# Ranking minibinder variants against a bacterial ACT domain

The starting design is a 72-residue minibinder, modelled with its second and third helices and a loop lying against a bacterial ACT domain-containing protein.

Starting design: GLSGAERAEMEALLPKLRARLVAFVDKLPRYRPFRHDIAAAVADLARNHFKRGGREAATYFIDGVELSLLMQ

Target: MLKTEKDYSDPFVRQLSLFLDNRVGKLREVLRHLTSEDIFVHALSVVDSADHAIVRLVVDRVETSHKVLLEKGVPTSINQILAVEVPNERAGIRMICRSLIQAEINIHYAYPMLTRPHGFGVLIMHVDENDTALDLLKRDGFNCLDESDMGLAGI

Backbone model:
């Protein structure tokens, strides 16, 4: 059965990174595009400055979303990120960060997922060394989710 | 599939969350001109969250979007 691509076998989660120039109206347009395509949004992060914004999305249909956004003139890239379950609270986030910092792995950014696939909060993290970070977090007892765990379509 | 009761709950909740979003976005000068459009789109996205996990899931999603916009 070939309904999924090789990308679903990766042990990470794909994130869309959108680069919106100078107009907040672009955020509105992006959200409307996602709605019109019935895209499910698992995570959304907006980093807004005076002359641009970066919007980060984790969605159920990443390839479809990528294609639609590019067709609409939104510069968009796909990044692989970690999705780490936070076992109970803020203390769990500190433990995750401590594990990575002790291994000298840079955390470029992190933001919470807006869904709870297994009833736990999930932290989205962009780090330098995905494979090393994954192995380390698993060794330290954290549950790292891949796209299959989240029920993503891969298209 | 939502039951009739669940759909009625969703149809009662989402307009309230949309109005909350309008008021929230209205306080963000950069986004204010688009407050109605942003709120409508976010509420439409929240509909899918309601279908998966009801009031709690939809509210959790809206809380998260507001936080993301606020942390600018």
């Amino acid at each position: 059965m070939l309904k999924t691509e090789k990308d679903y076998s990766d042990p990470f989660v794909r994130q869309l990174s959108l680069f919106l120039d100078n107009r907040v109206g672009k955020l509105r347009e992006v959200l409307r595009h996602l709605t019109s395509e019935d895209i499910f949004v698992h995570a959304l992060s907006v980093v807004d400055s005076a002359d641009h914004a970066i919007v980060r999305l984790v969605v159920d249909r990443v390839e479809t979303s990528h294609k639609v956004l590019l067709e609409k003139g939104v510069p968009t890239s796909i990044n692989q990120i970690l999705a780490v379950e936070v076992p109970n609270e803020r203390a769990g986030i500190r433990m995750i960060c401590r594990s990575l910092i002790q291994a000298e792995i840079n955390i470029h950014y992190a933001y919470p997922m807006l869904t709870r696939p297994h009833g736990f909060g999930v932290l989205i993290m962009h780090v330098d060394e995905n494979d090393t970070a994954l192995d380390l977090l698993k060794r330290d007892g954290f549950n790292c989710l891949d796209e299959s765990d989240m029920g993503l379509a891969g298209i | 599939g939502l039951s009739g009761a669940e759909r009625a709950e969703m149809e009662a909740l989402l307009p309230k969350l949309r109005a909350r979003l309008v008021a929230f976005v209205d306080k963000l000068p950069r986004y204010r001109p688009f407050r109605h459009d942003i709120a409508a789109a976010v509420a439409d996205l929240a509909r899918n969250h309601f279908k998966r996990g009801g009031r709690e899931a939809a509210t959790y999603f809206i809380d998260g979007v507001e936080l993301s916009l606020l942390m600018q």

Binder helix 2 runs from the target's helical R28 and L31 toward its F40 and V41. Helix 3 covers the target's strand residues L44 and V46 and loop residue L114, while the binder loop reaches target V24 and D48. Nothing here is measured: the structures are predicted, and every outcome is inferred from them.

Each variant is made from, and compared with, the current lead, initially the starting design.

## 1. H49→N

Do the predictions make H49→N worth synthesizing for tighter binding?

Result: No, it is predicted to bind worse. Binder H49, on helix 2, rests against target F40 and hydrogen-bonds to the backbone of target V41. The variant has no reliable pose, but asparagine may be too short to preserve that arrangement.

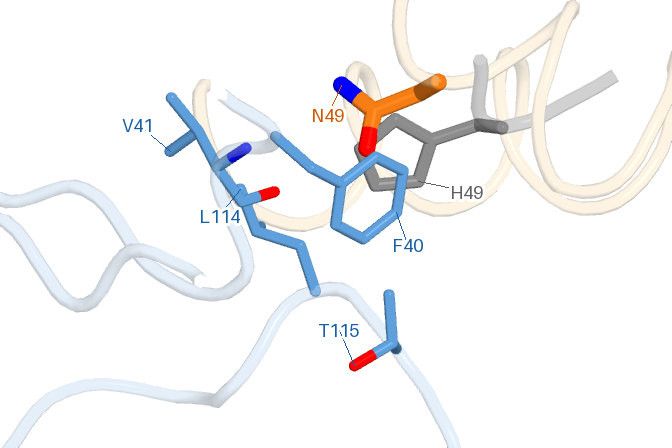
H49→N near target F40, V41, L114 and T115, with the old side chain gray, the new one orange and target residues blue. Here and below, any dashes link polar atoms that lie close in one sampled model; the discussion ignores those that don't recur across predictions.

## 2. H49→L

Does H49→L lose or gain predicted affinity?

Result: It loses a great deal, and the binder cannot be placed with confidence. Leucine has neither a ring nor a hydrogen-bonding side chain. The milder loss with asparagine suggests that polarity matters beside the backbone of target V41.

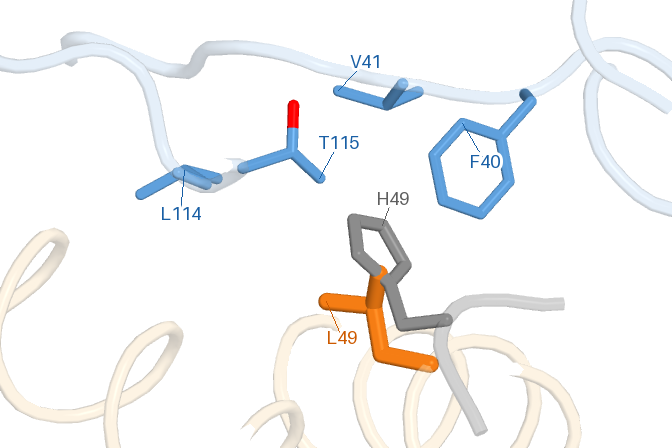
H49→L with target F40, V41, L114 and T115.

## 3. R52→I

Is R52→I expected to be deleterious to binding?

Result: Yes, severely so in the prediction. Binder R52, on helix 2, lies against target F40. Short, branched isoleucine may fail to reach across that ring as arginine can, though no dependable pose is available to check this.

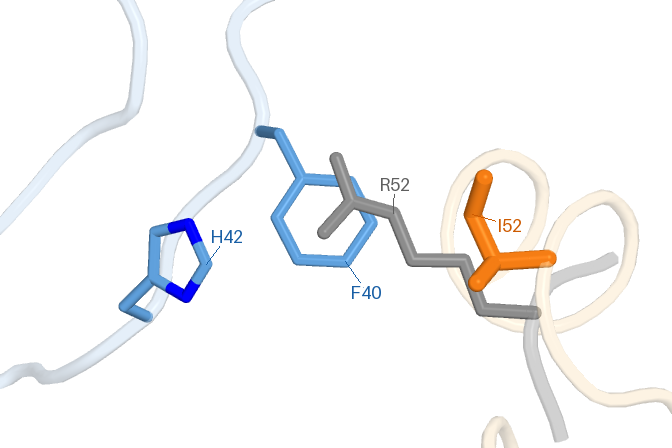
R52→I beside target F40 and H42.

## 4. R52→M/V65→E

Suppose R52→M/V65→E were present. Would the model give a poorer binder?

Result: Yes, a far poorer one is predicted, with no trustworthy pose. Methionine removes the positive charge beside target F40, and glutamate puts a negative charge on helix 3 where V65 meets target L44. Burying a carboxylate is usually costly, but either mutation could be responsible.

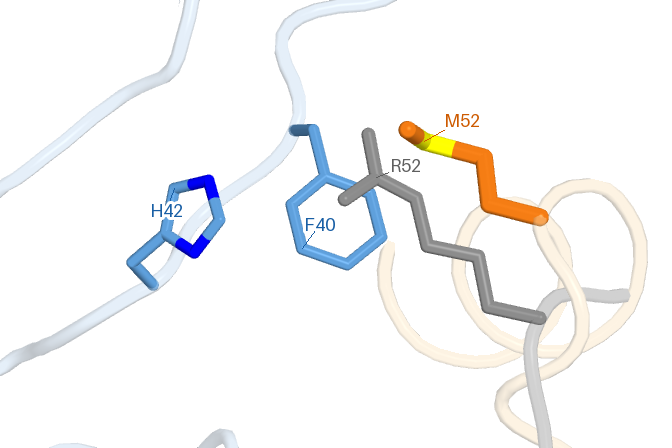
R52→M near target F40 and H42, with the variant laid onto the earlier design's pose.

## 5. L45→R

Is L45→R worth making if the goal is tighter predicted binding?

Result: No, it is expected to bind far worse. Binder L45, on helix 2, nestles against target L34 and V41. The variant's placement is uncertain, but a long, charged side chain probably suits this hydrophobic patch poorly.

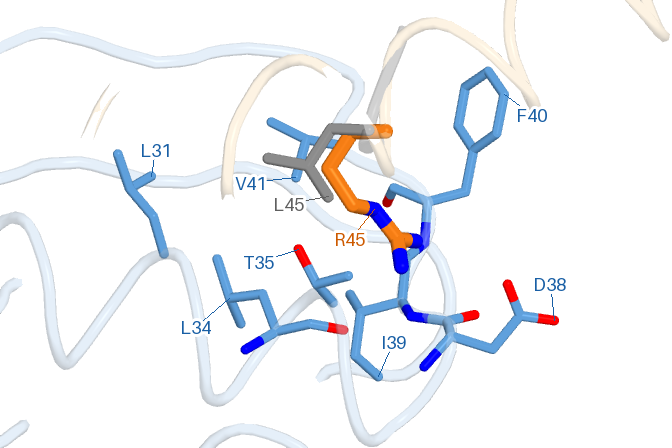
L45→R, laid onto the earlier design's pose, among target L31, L34, T35, D38, I39, F40 and V41.

## 6. L45→S

Does computed affinity rise or fall with L45→S?

Result: It falls sharply, and no convincing complex emerges. Small, polar serine probably leaves target L34 and V41 uncovered. Together with the arginine variant, this points to a need for nonpolar bulk at binder position 45.

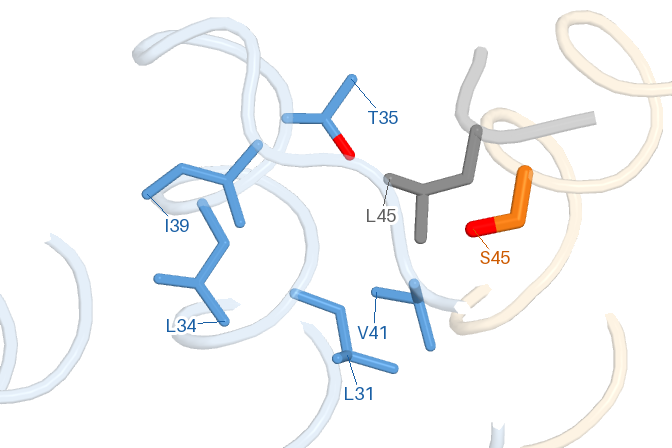
L45→S with target L31, L34, T35, I39 and V41.

## 7. N48→L

Does N48→L harm modelled binding?

Result: No, it is predicted to be about neutral, and the current lead stays. Binder N48, on helix 2, hydrogen-bonds to target D38 and touches target F40. Leucine touches both without the bond, suggesting that the bond is dispensable. Elsewhere, binder R52 gains contact with target I155, while binder R30 loses its packing against target D48 and its bond to the backbone of target S49.

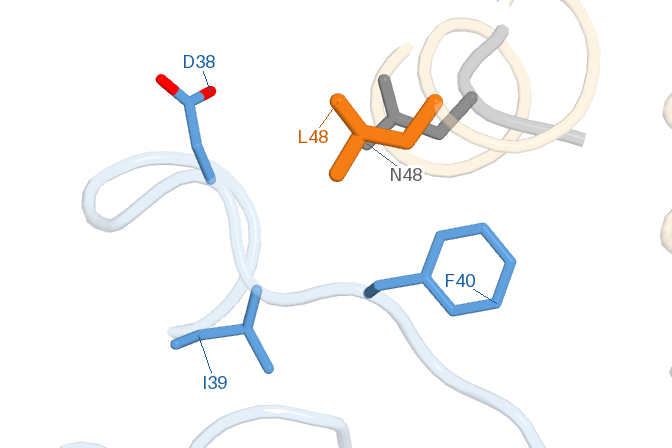
N48→L beside target D38, I39 and F40.

## 8. R52→F

With R52→F in place, would predicted binding be poorer?

Result: Yes, the prediction is poorer, and the pose is unresolved. Phenylalanine could in principle stack on target F40, and it costs less than isoleucine. Still, neither matches arginine, whose reach or charge may be what counts.

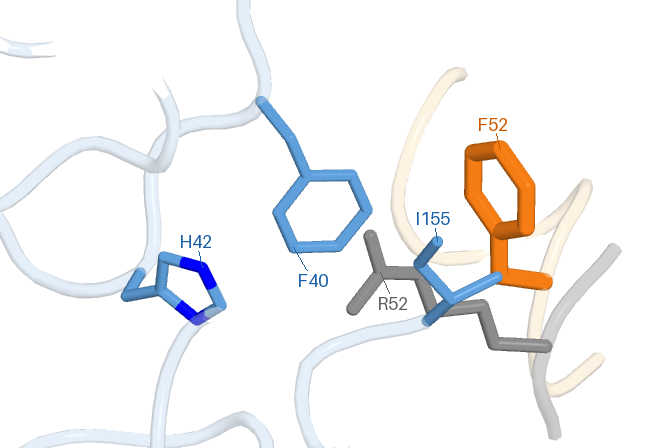
R52→F near target F40, H42 and I155.

## 9. F61→W

Does F61→W merit synthesis on its predicted binding?

Result: No, it is expected to bind worse. Binder F61, on helix 3, sits against target V41 and L114. The larger tryptophan may crowd this spot, although the variant yields no firm pose to inspect.

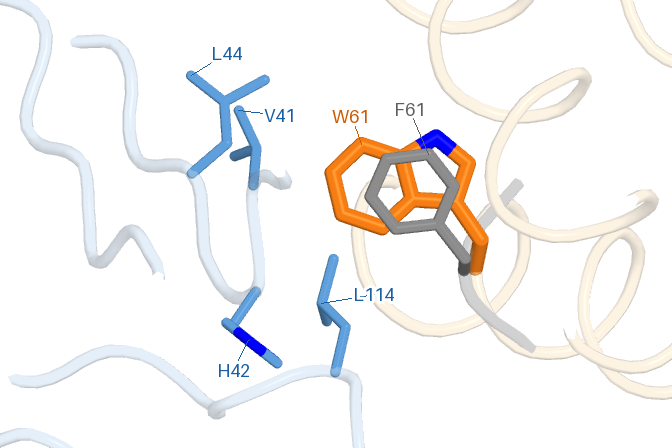
F61→W with target V41, H42, L44 and L114.

## 10. N48→E

Does N48→E lose or gain predicted affinity relative to the current lead?

Result: It gains a great deal and becomes the current lead. Binder E48 keeps the contact with target F40, drops the hydrogen bond to target D38, and the whole pose shifts. Binder Y31 leaves target V24 to lie against target V46 and hydrogen-bond to its backbone. Binder R30 loses its salt bridge to target D48 and its bond to the backbone of target S49, while binder R18 approaches the like-charged target R28.

Repulsion from target D38 might encourage the shift, but these mixed changes do not clearly explain so large a gain.

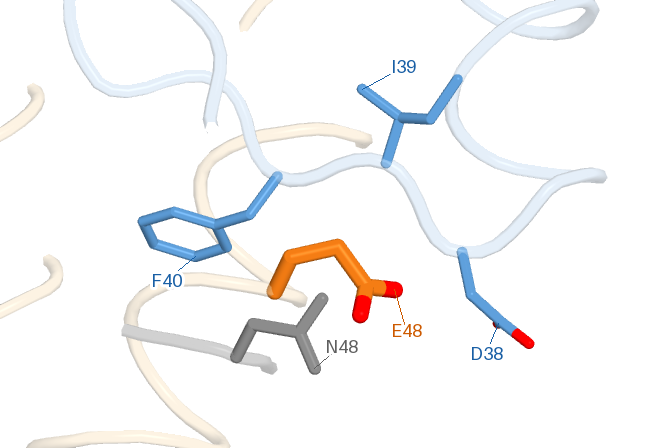
N48→E beside target D38, I39 and F40.

## 11. F34→R/G64→Q

Is F34→R/G64→Q deleterious to predicted binding?

Result: No, it is predicted to be advantageous, and both mutations join E48 in the current lead. In the shifted pose, binder loop residue F34 lies against target N22 and D48. Arginine keeps those contacts and adds a salt bridge to that aspartate. On helix 3, G64 only grazes target P112 and L114, whereas glutamine settles against both and against target M113.

Binder R30 loses a bond to the backbone of target D48, and binder V65 loses contact with target L114. Charge pairing and fuller packing are both plausible benefits, but their shares cannot be separated.

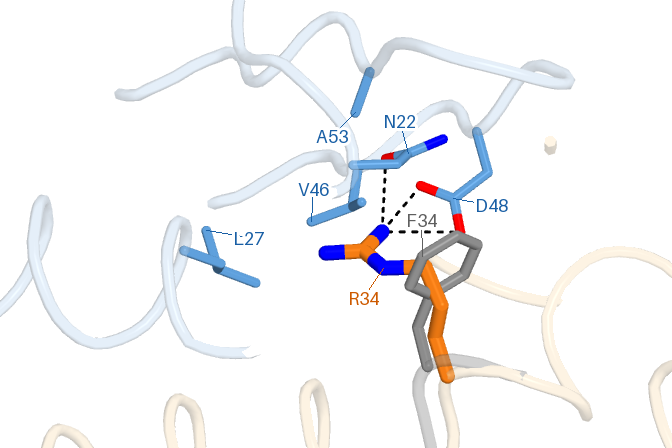
F34→R with target N22, L27, V46, D48 and A53.

## 12. F61→D

Suppose the current lead carried F61→D. Would it be modelled as a poorer binder?

Result: Yes, a far poorer one is predicted. Binder F61 leans on target L114, which aspartate hardly reaches, so trading a hydrophobic ring for a small charged group is the likely cost. Binder M71 gains contact with target L123, but binder Y31 and A41 lose their packing against target V46 and R28 respectively, and binder S68 loses its bond to the backbone of target L44.

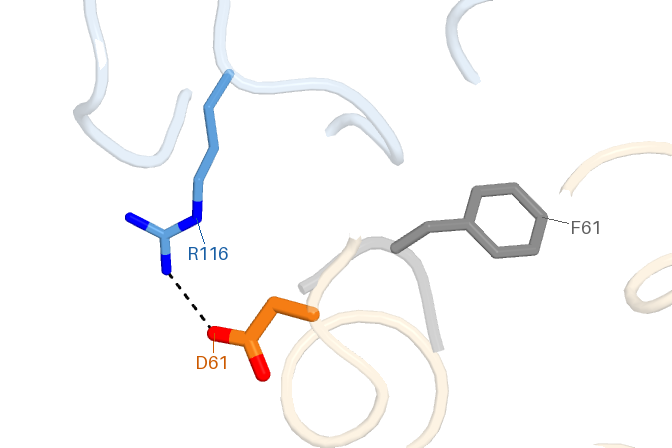
F61→D and target R116, with the old binder laid onto the new pose.

## 13. A41→L/M71→G

For tighter predicted binding, is A41→L/M71→G worth synthesizing?

Result: No, it is expected to bind far worse. On helix 2, leucine keeps alanine's contacts with target L27 and R28 and adds target V24 and L31. On helix 3, glycine gives up methionine's hold on target A110 and Y111. Binder Y31 also parts from target V46. Leucine may wedge the surfaces apart, or glycine may cost packing and helix stability.

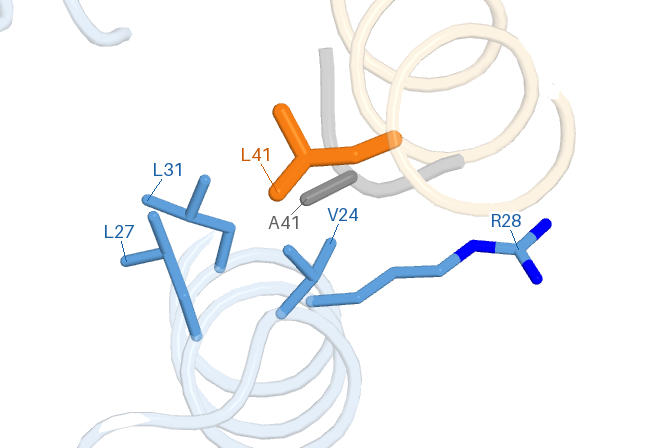
A41→L among target V24, L27, R28 and L31.

## 14. L67→R

Is predicted affinity lost or gained with L67→R?

Result: Neither, to any clear degree, so L67 stays. At this helix 3 position, arginine keeps the contact with target P112 and adds a salt bridge to target E89, while binder Q64 loses touch with target M113. The bridge may bring little because water competes for both charges.

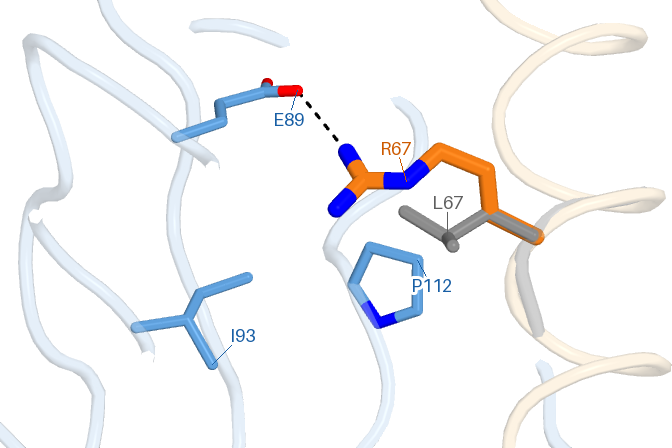
L67→R near target E89, I93 and P112.

## 15. Y60→F/S68→Y

Is Y60→F/S68→Y detrimental to computed binding?

Result: Yes, it is predicted to weaken binding. On helix 3, F60 retains tyrosine's contacts with target L114, T115 and R116. Binder Y68 still touches target P112 and adds packing against target S45 and Y111. It trades serine's bond to the backbone of target L44 for bonds to target S45 and the backbone of target V46.

Binder Q64 gains a bond to the backbone of target M113 and binder M71 reaches target P112, but binder Y31 loses its hold on target V46. The bulky Y68 may displace it, though neither mutation is tested alone.

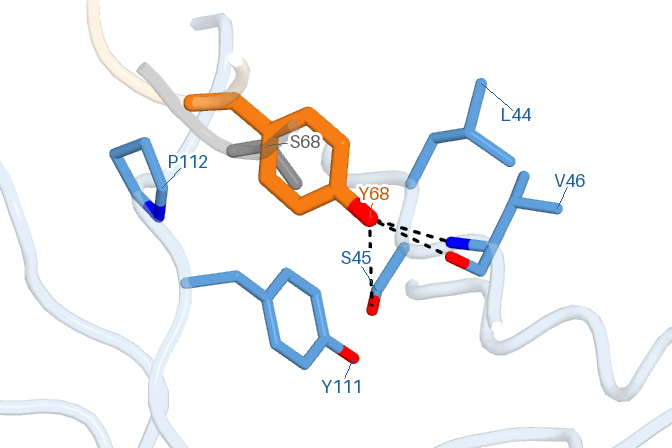
S68→Y with target L44, S45, V46, Y111 and P112.

## 16. R30→P/Q64→L

If R30→P/Q64→L were introduced, would predicted binding be poorer?

Result: Yes, far poorer in the model. In the binder loop, proline loses arginine's contact with target D48, and neighbouring Y31 comes away from target V46 and D48. Binder L64 still meets target P112 and L114 but no longer M113. Proline may distort the loop, yet losing glutamine could also contribute.

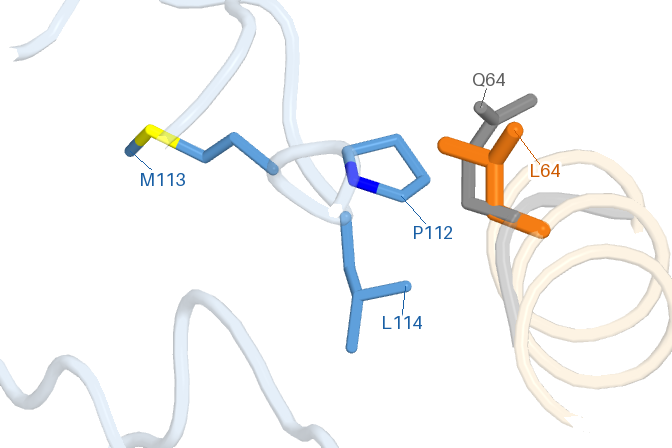
Q64→L beside target P112, M113 and L114.

## 17. R30→N

Would R30→N be worth making for tighter predicted binding?

Result: Probably not; modelled binding looks unchanged, and R30 stays. Asparagine only brushes target D48, against which arginine rests, and binder Q64 loses contact with target P112. Close packing by binder position 30 therefore seems to matter little.

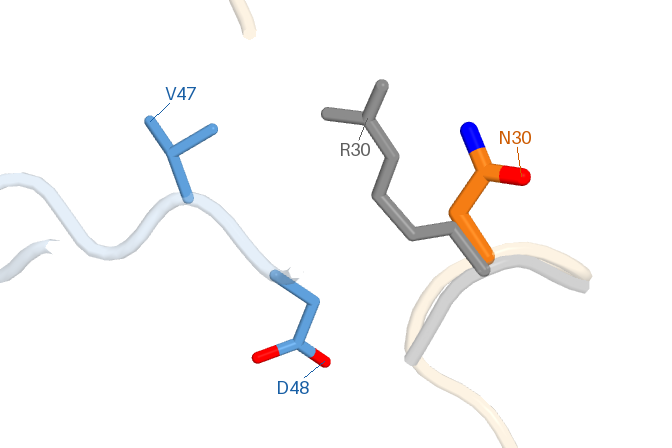
R30→N near target V47 and D48.

## 18. L45→A/L67→M

Does L45→A/L67→M raise or lower predicted affinity?

Result: It lowers it greatly, leaving no reliable pose. In the current lead, binder L45 touches target L31 and V41, and binder L67 touches target P112. Lost bulk at position 45 is the likelier cause, since serine also fares badly there and position 67 tolerates arginine, but this pair does not isolate it.

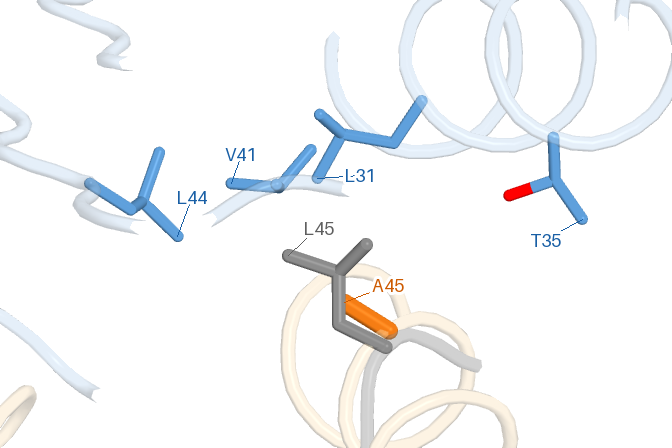
L45→A with target L31, T35, V41 and L44.

## What does this target want from a binder?

The best design overall carries F34→R/N48→E/G64→Q. It has a confidently modelled interface and is predicted to bind far better than the start.

Final design: GLSGAERAEMEALLPKLRARLVAFVDKLPRYRPRRHDIAAAVADLAREHFKRGGREAATYFIDQVELSLLMQ

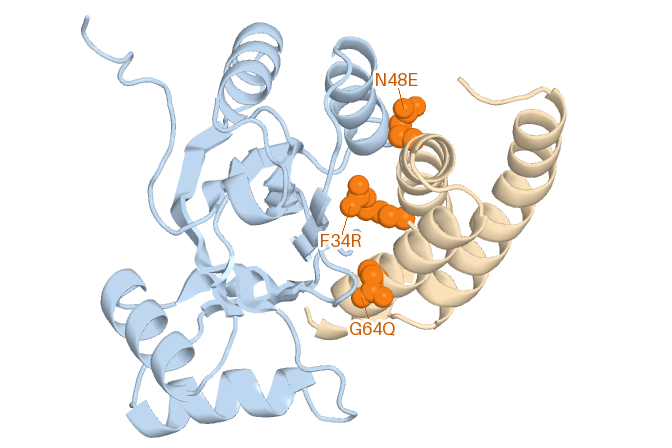
The whole final complex, with the target pale blue, the binder pale orange and the side chains that differ from the start as orange spheres.

On binder helix 2, the predictions favor leucine at 45 against target L31 and V41, histidine at 49 bonding to the backbone of target V41, and arginine at 52 against target F40. Glutamate at 48, also beside that ring, gives the largest predicted gain.

On helix 3, they favor phenylalanine at 61 against target L114. Glutamine at 64, along target P112 to L114, is favored jointly with arginine at loop position 34, which pairs with target D48. Binder Y31's contact with target V46 appears with the largest gain and vanishes in several poorer variants, so it looks worth preserving, though Y31 itself is never mutated.

The predictions argue against charged or small side chains at binder positions 45 and 61, tryptophan at 61, asparagine or leucine at 49, and hydrophobic replacements at 52. Binder positions 30 and 67 accept asparagine and arginine respectively without benefit, and added contacts alone do not ensure better predicted binding.